Scientist: The target is a DUF386 domain-containing protein from Ancylomarina: MIIDKIENLNIYKNLSDRLAKGIEYINNSDFSKIDLGTYQIEGDDVFAMVQEYNTRKIEDCKLEGHSKYIDIQYLIAGEEHIGLTSKTNQELEVRNDEGDYAFYKGDSTLFKFDQAVFGIFFPDDLHMPCVGLNQISKVRKVVVKVRI

The starting minibinder is: GRPMTEQERTLLGELERLLEEARRNPRLDAGRKLRRAGRTMYQFYTNVGDEDVAERAVRIHAAALEALRQ

Here is the predicted structure of the unmutated complex.
Amino acid sequence: MIIDKIENLNIYKNLSDRLAKGIEYINNSDFSKIDLGTYQIEGDDVFAMVQEYNTRKIEDCKLEGHSKYIDIQYLIAGEEHIGLTSKTNQELEVRNDEGDYAFYKGDSTLFKFDQAVFGIFFPDDLHMPCVGLNQISKVRKVVVKVRI
Amino acid sequence: GRPMTEQERTLLGELERLLEEARRNPRLDAGRKLRRAGRTMYQFYTNVGDEDVAERAVRIHAAALEALRQ
């Protein structure tokens, strides 16, 4: 998993051509003018979801993983904590192959995300987004999906 | 209940368009339609807490899956 300052995002273009296209989308988009929804960048190989939601108590949040896509996650507005852990032997609770998601039981380490940082989560990087610790807050987020 | 959020309206609208497309031409790009459905329901499960909206989403999703299977 990669967690870094947003000003360092371009360093990670070197990992693959598809990841570079996802990073360029984030750099070149004026998210103040982009509505919620799903946007194709390169067919099904690279696409973005622009989302808006309220954070929840940690017990209502789900630890998740994706097997076919890498996530690039950047908070356009607001803040949340994301629980992070490597996939090892966690108990699988739910799996949906078409949606490319699975939910797991397990502990995680919380990391605060806001406009200063981004995350890149590979298939073995389990993440539990949407966590509000002291209060519910509104988050606007872009998630770029990059096919392995 | 309360007015739907923009996210709830966007996600329900996507499911309704998917159902319409699935009924109109169930064999065209059926795999891609299944993936769209799964990605949309993922967002409901992770980002939407309103029970009435979730129940509507489950019903539309089930109808879309049935249409895709004939």
């Amino acid at each position: 998993m990669i967690i870094d300052k947003i000003e360092n995002l371009n360093i990670y273009k070197n990992l693959s051509d598809r990841l570079a296209k996802g990073i360029e989308y984030i750099n070149n988009s004026d998210f103040s003018k982009i509505d919620l929804g799903t946007y194709q960048i390169e067919g099904d190989d690279v696409f973005a979801m622009v989302q808006e939601y309220n954070t929840r108590k940690i017990e209502d949040c789900k630890l998740e993983g994706h097997s076919k896509y890498i996530d690039i996650q950047y908070l356009i507005a607001g803040e949340e904590h994301i629980g992070l852990t490597s996939k090892t032997n966690q108990e699988l609770e739910v799996r949906n192959d078409e949606g490319d998601y699975a939910f797991y039981k397990g502990d995680s380490t919380l990391f605060k995300f806001d406009q200063a940082v981004f995350g890149i989560f590979f298939p073995d990087d389990l993440h539990m987004p949407c966590v509000g610790l002291n209060q519910i807050s509104k988050v606007r987020k872009v998630v770029v999906k990059v096919r392995i | 209940g309360r007015p739907m959020t923009e996210q709830e309206r966007t996600l329900l609208g996507e499911l309704e368009r998917l159902l319409e497309e699935a009924r109109r031409n169930p064999r065209l790009d059926a795999g891609r339609k299944l993936r769209r459905a799964g990605r949309t329901m993922y967002q409901f499960y992770t980002n939407v807490g309103d029970e009435d909206v979730a129940e509507r989403a489950v019903r539309i999703h089930a109808a879309a899956l049935e249409a895709l299977r004939q």

Colleague: All the structures and binding outcomes here are computed predictions, not measurements.

Scientist: Binder E6, in helix 1, rests against target L36, near the acidic D35 and E52. What is your best estimate of how E6→R affects binding?

Colleague: It strengthens it, by this estimate, and becomes the current lead. R6 keeps the L36 contact and forms a salt bridge with D35. Trading repulsion for attraction probably outweighs having target R140 nearby.

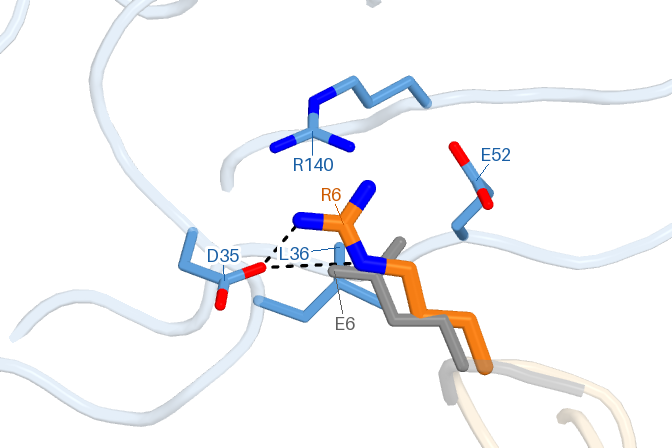
E6→R with target D35, L36, E52 and R140; the old side chain is gray, the new one orange and the target blue. The close-ups each come from a single predicted structure, whose polar contacts are dashed; the description keeps to bonds found in a majority of the models.

Scientist: In helix 2, binder R39 salt-bridges target D44, touches F47 and hydrogen-bonds to Y69. Binder N47 hydrogen-bonds to target Q51 and touches Y53. Is predicted binding preserved, improved or reduced following R39→Q + N47→I?

Colleague: Improved, so both carry forward. Q39 gives up D44 and Y69, keeps F47, and touches G99, hydrogen-bonding to its backbone. I47 lies against Q51 and Y53, while binder Q7 loses contact with target E52. Nonpolar packing beside the tyrosine may help, but neither replacement can be credited alone.

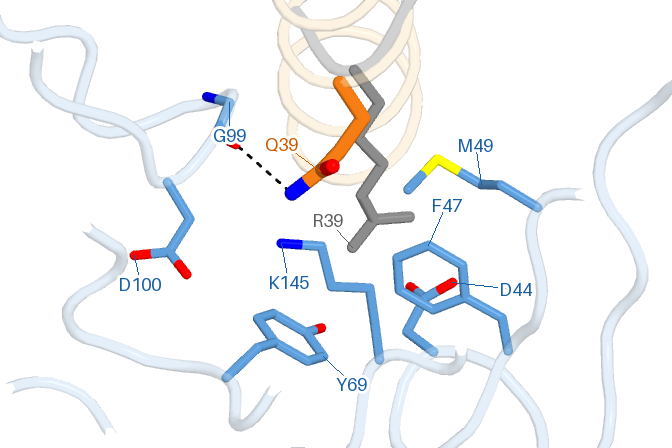
R39→Q with target residues including D44, F47, Y69 and G99.

Scientist: Binder G38, in helix 2, only grazes target N96, G99 and Y101. Is G38→D expected to enhance or reduce affinity?

Colleague: Expected to enhance it, and the lead takes it on. D38 hydrogen-bonds to N96 and sits against N96 and E98, and binder Q7 regains target E52. The side chain probably supplies contacts that glycine cannot, despite the acidic neighbor.

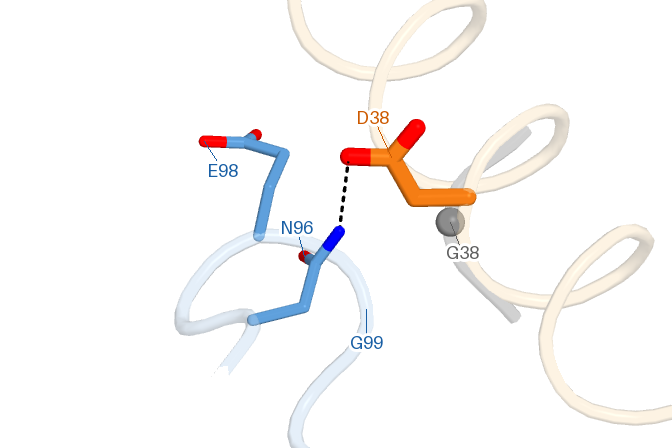
G38→D with target N96, E98 and G99.

Scientist: Binder Q7, in helix 1, touches target L36, Q51 and E52, hydrogen-bonding to the E52 backbone. In helix 2, L34 and R35 touch target E98, and R35 salt-bridges D44. Does Q7→Y + L34→R + R35→H strengthen, weaken or preserve binding?

Colleague: It weakens it greatly, by this estimate, so the lead stays. Y7 keeps its neighbors but loses the hydrogen bond. R34 still touches E98, and H35 trades the salt bridge for hydrogen bonding with E98. Elsewhere, binder E14 and Y42 gain target T38 and F103, respectively, while Q39 and I47 lose packing against G99 and Q51. The lost polar bonds are plausible causes, though the blame can't be divided.

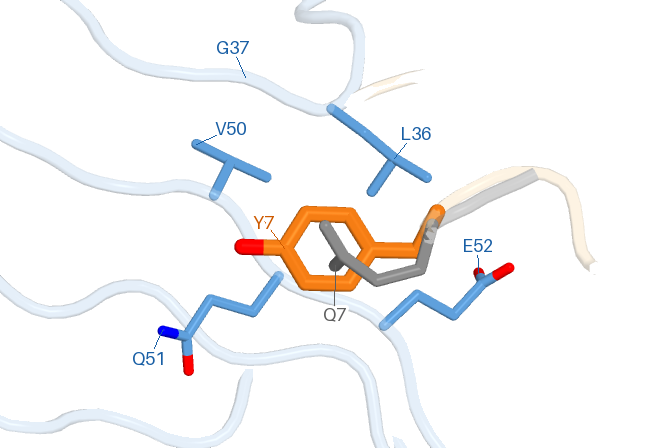
Q7→Y with target residues including L36, Q51 and E52.

Scientist: With Q7 still bonded to that target backbone, how does predicted binding respond to Q7→F alone?

Colleague: It is reduced, and the lead keeps glutamine. F7 touches the same target residues but cannot make the hydrogen bond, and a new one from binder E14 to target T38 doesn't compensate. Both aromatic replacements lose the E52 bond, suggesting that the amide matters more than bulk.

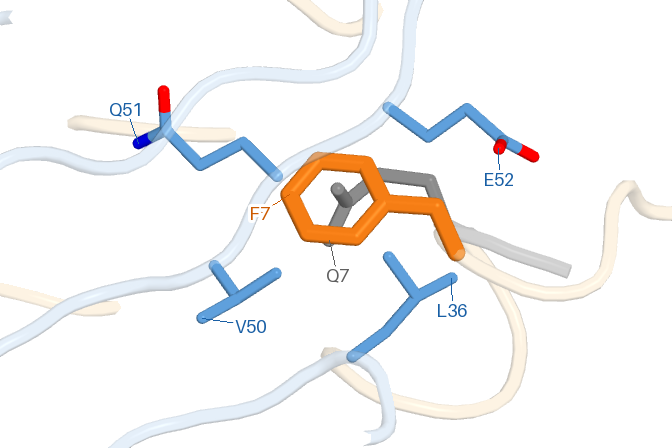
Q7→F with target L36, V50, Q51 and E52.

Scientist: Binder T10, in helix 1, touches target L36. Loop residue G49 brushes target R56, and A54 in helix 3 has no consistent contact. Is T10→V + G49→D + A54→I expected to enhance or reduce affinity?

Colleague: Expected to enhance it, making this the current lead. V10 stays against L36, D49 settles against R56, and I54 remains off the interface. Binder Q7 loses target Q51. Valine suits a leucine neighbor and aspartate complements arginine, although no salt bridge appears and the individual contributions are unknown.

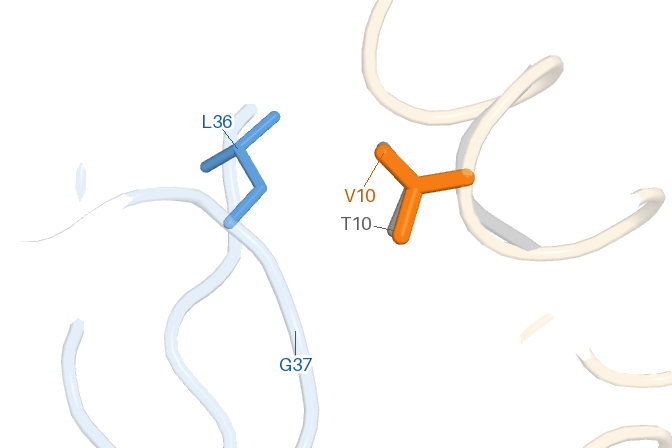
T10→V with target L36 and G37.

Scientist: Binder L34 leans on target E98. What is your estimate for binding with L34→I?

Colleague: Preserved, by this estimate, so the lead is unchanged. I34 keeps that contact, and binder R32 adds packing against target D44. The similar side chains seem interchangeable here.

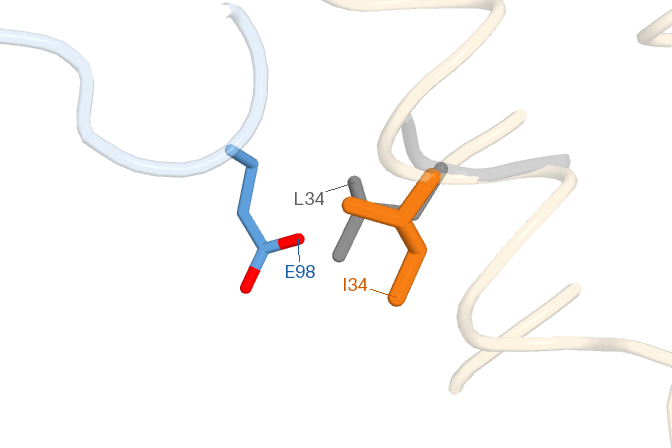
L34→I with target E98.

Scientist: Binder M4, in the opening loop, makes no lasting target contact. Is predicted binding preserved, improved or reduced following M4→L?

Colleague: Preserved, and M4 stays. Leucine doesn't engage the target either, which probably explains it.

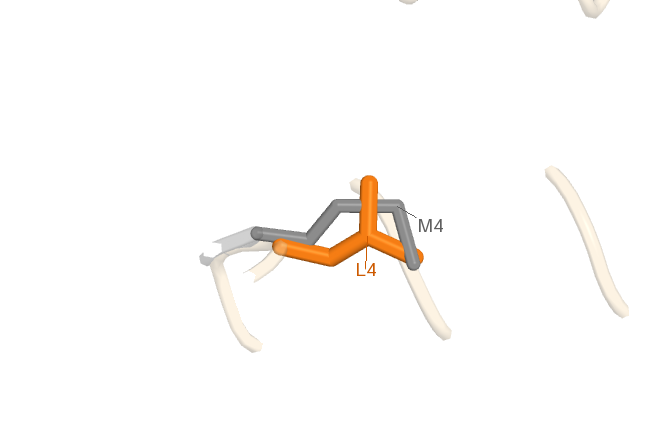
M4→L, with no target residue close enough to draw.

Scientist: Binder L28 lies in a loop off the interface. Is L28→R expected to enhance or reduce affinity?

Colleague: Expected to do neither, so it isn't kept. The new charge finds no target partner.

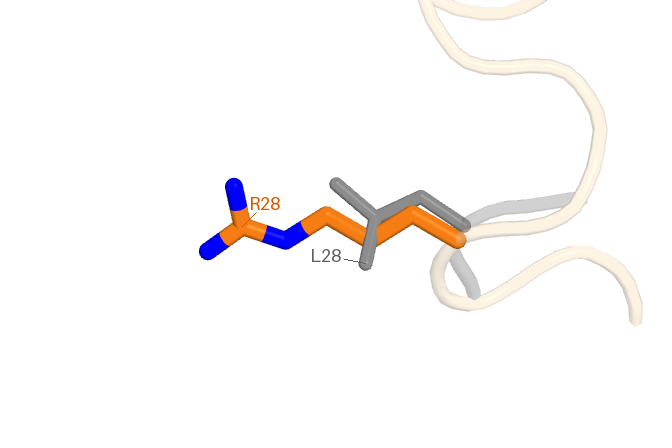
L28→R, with no target residue within drawing range.

Scientist: Binder R69, in helix 3, also lacks a regular target contact. Does R69→A strengthen, weaken or preserve binding?

Colleague: It preserves it, by this estimate, and the lead stands. Alanine makes no contact either, so there is apparently little to lose.

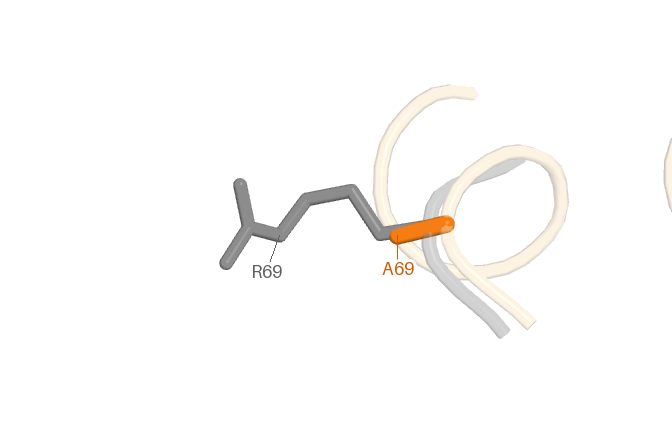
R69→A, with no target residue near enough to show.

Scientist: Binder E55 is in that same helix, also without a target partner. What happens to predicted binding following E55→A?

Colleague: It is preserved, and E55 stays. A55 is off the interface too, and the charge seems dispensable.

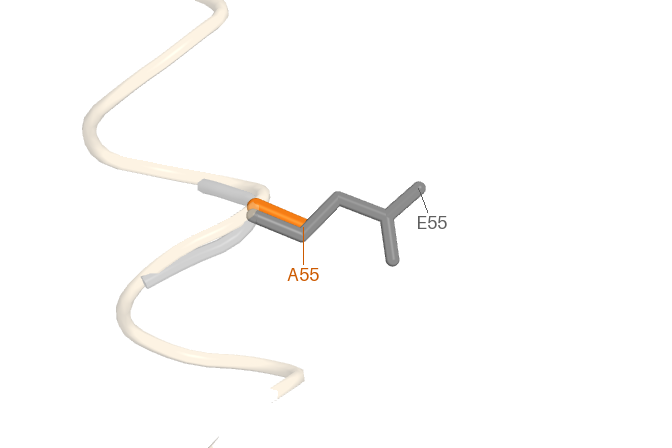
E55→A, with no target residue close enough to draw.

Scientist: Binder V48, in the loop after helix 2, just brushes target R56. Is V48→Y expected to enhance or reduce affinity?

Colleague: Expected to reduce it sharply, so valine stays. Y48 also only brushes R56, so the contacts don't explain the drop. The large ring might disturb the loop, but that is conjecture.

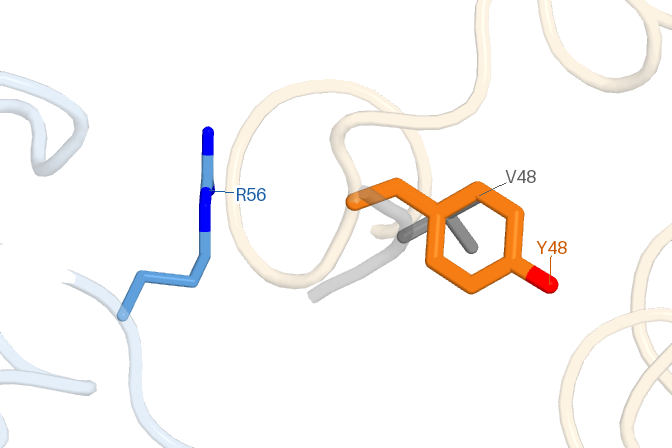
V48→Y with target R56.

Scientist: Binder L34 touches target E98, R36 in helix 2 grazes target Q40, and loop residue D50 has no partner. Does L34→I + R36→Q + D50→S strengthen, weaken or preserve binding?

Colleague: It preserves it, by this estimate, and none is adopted. The replaced positions keep much the same contacts. Binder R32 loses its salt bridge to target D44, which suggests that bridge isn't essential.

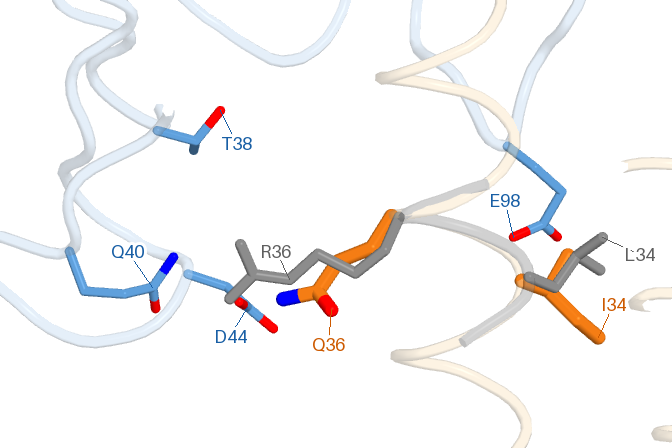
L34→I + R36→Q with target T38, Q40, D44 and E98.

Scientist: The binder's own R56, in helix 3, is off the interface, while L34 meets target E98. Is predicted binding preserved, improved or reduced following L34→I + R56→E?

Colleague: Preserved, leaving the lead as it is. I34 touches E98, and binder R32 again packs against target D44. The reversed charge has no target partner, probably why this resembles L34→I alone.

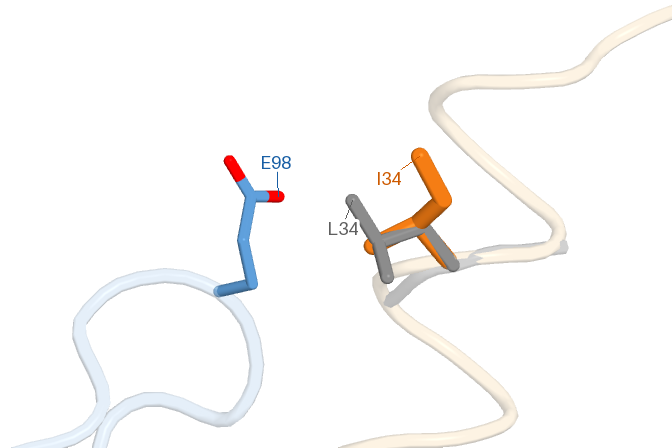
L34→I with target E98.

Scientist: Binder R36 only skims target Q40. Is R36→Q by itself expected to enhance or reduce affinity?

Colleague: Expected to do neither, so R36 stays. Q36 skims Q40 too. The bridge from binder R32 to target D44 disappears again, so this replacement suffices to remove it, at no evident cost.

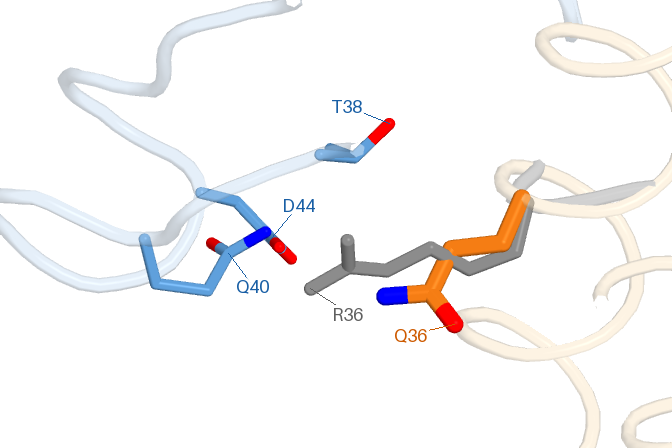
R36→Q with target T38, Q40 and D44.

Scientist: And D50→S alone, at that binder loop position without a target partner? What is your estimate for binding?

Colleague: Preserved, by this estimate, and the lead keeps D50. Serine stays off the interface. Binder E14 gains a hydrogen bond to the target T38 backbone and R32 packs against target D44, apparently without benefit.

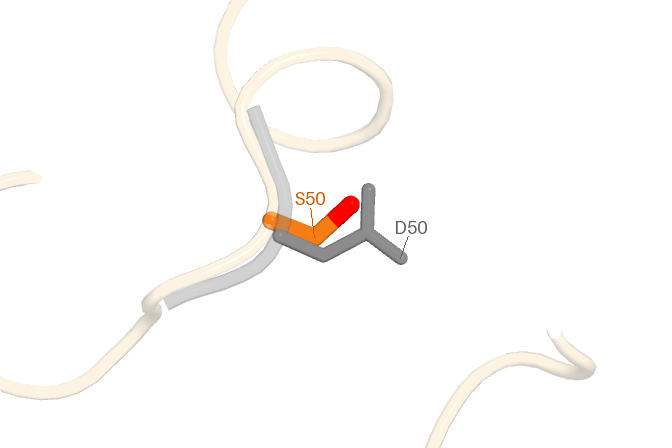
D50→S, with no target residue within drawing range.

Scientist: Binder Y42, in helix 2, hydrogen-bonds to target E64 and nestles against E64, H66 and Y101. Is predicted binding preserved, improved or reduced following Y42→W?

Colleague: Preserved, so tyrosine stays. W42 keeps those interactions and reaches target M49 and K145, while binder V48 gains a backbone hydrogen bond to target R56. Either hydrogen-bonding aromatic seems to fit, and extra contacts bring no clear gain.

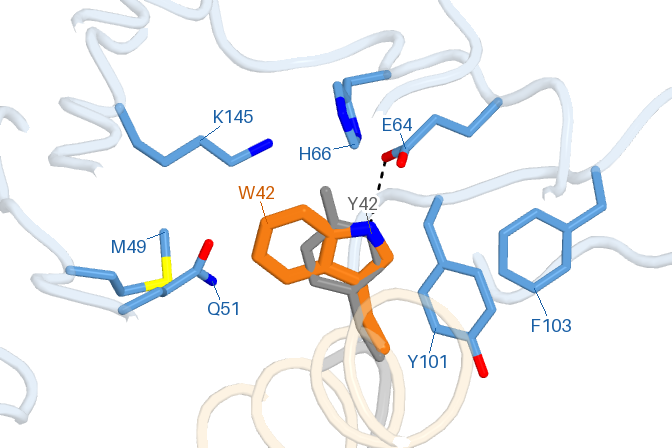
Y42→W with target residues including M49, E64, H66, Y101 and K145.

Scientist: Which design comes out best overall?

Colleague: The mutant carrying E6→R + T10→V + G38→D + R39→Q + N47→I + G49→D + A54→I. It is predicted to bind far better than the start, with a confidently modelled interface: GRPMTRQERVLLGELERLLEEARRNPRLDAGRKLRRADQTMYQFYTIVDDEDVIERAVRIHAAALEALRQ

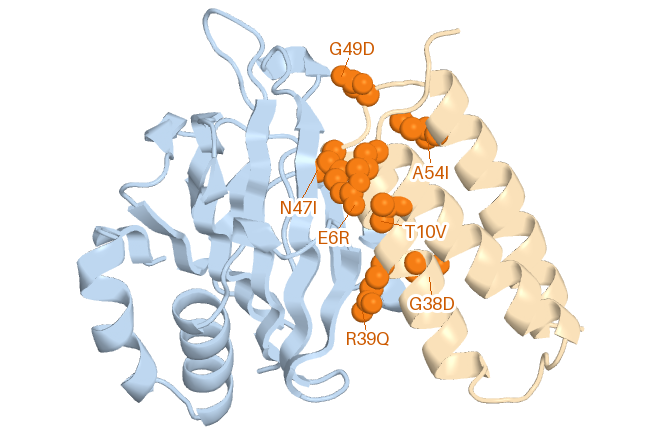
The final complex, with the target pale blue, the binder pale orange and the changed side chains as orange spheres.

Scientist: So what does this target want from a binder?

Colleague: In helix 1, the predictions favor a positive side chain at binder position 6 facing target D35, and glutamine at 7 bonding to the target E52 backbone. In helix 2, they favor aspartate at 38 beside target N96, and a hydrogen-bonding aromatic at 42 against target E64, H66 and Y101.

Binder V10 on target L36, Q39 on G99, I47 on Y53 and D49 on R56 are favored too, but only as parts of combined replacements. Binder R35 bridging target D44, Q43 bonding to Q51, and Y45 and T46 against F103 also carry the interface, though none is varied alone.

The predictions argue against glutamate at binder position 6, aromatics at 7, tyrosine at 48, and the combination Q7→Y + L34→R + R35→H. Replacements away from the interface, taken alone, leave predicted binding about the same.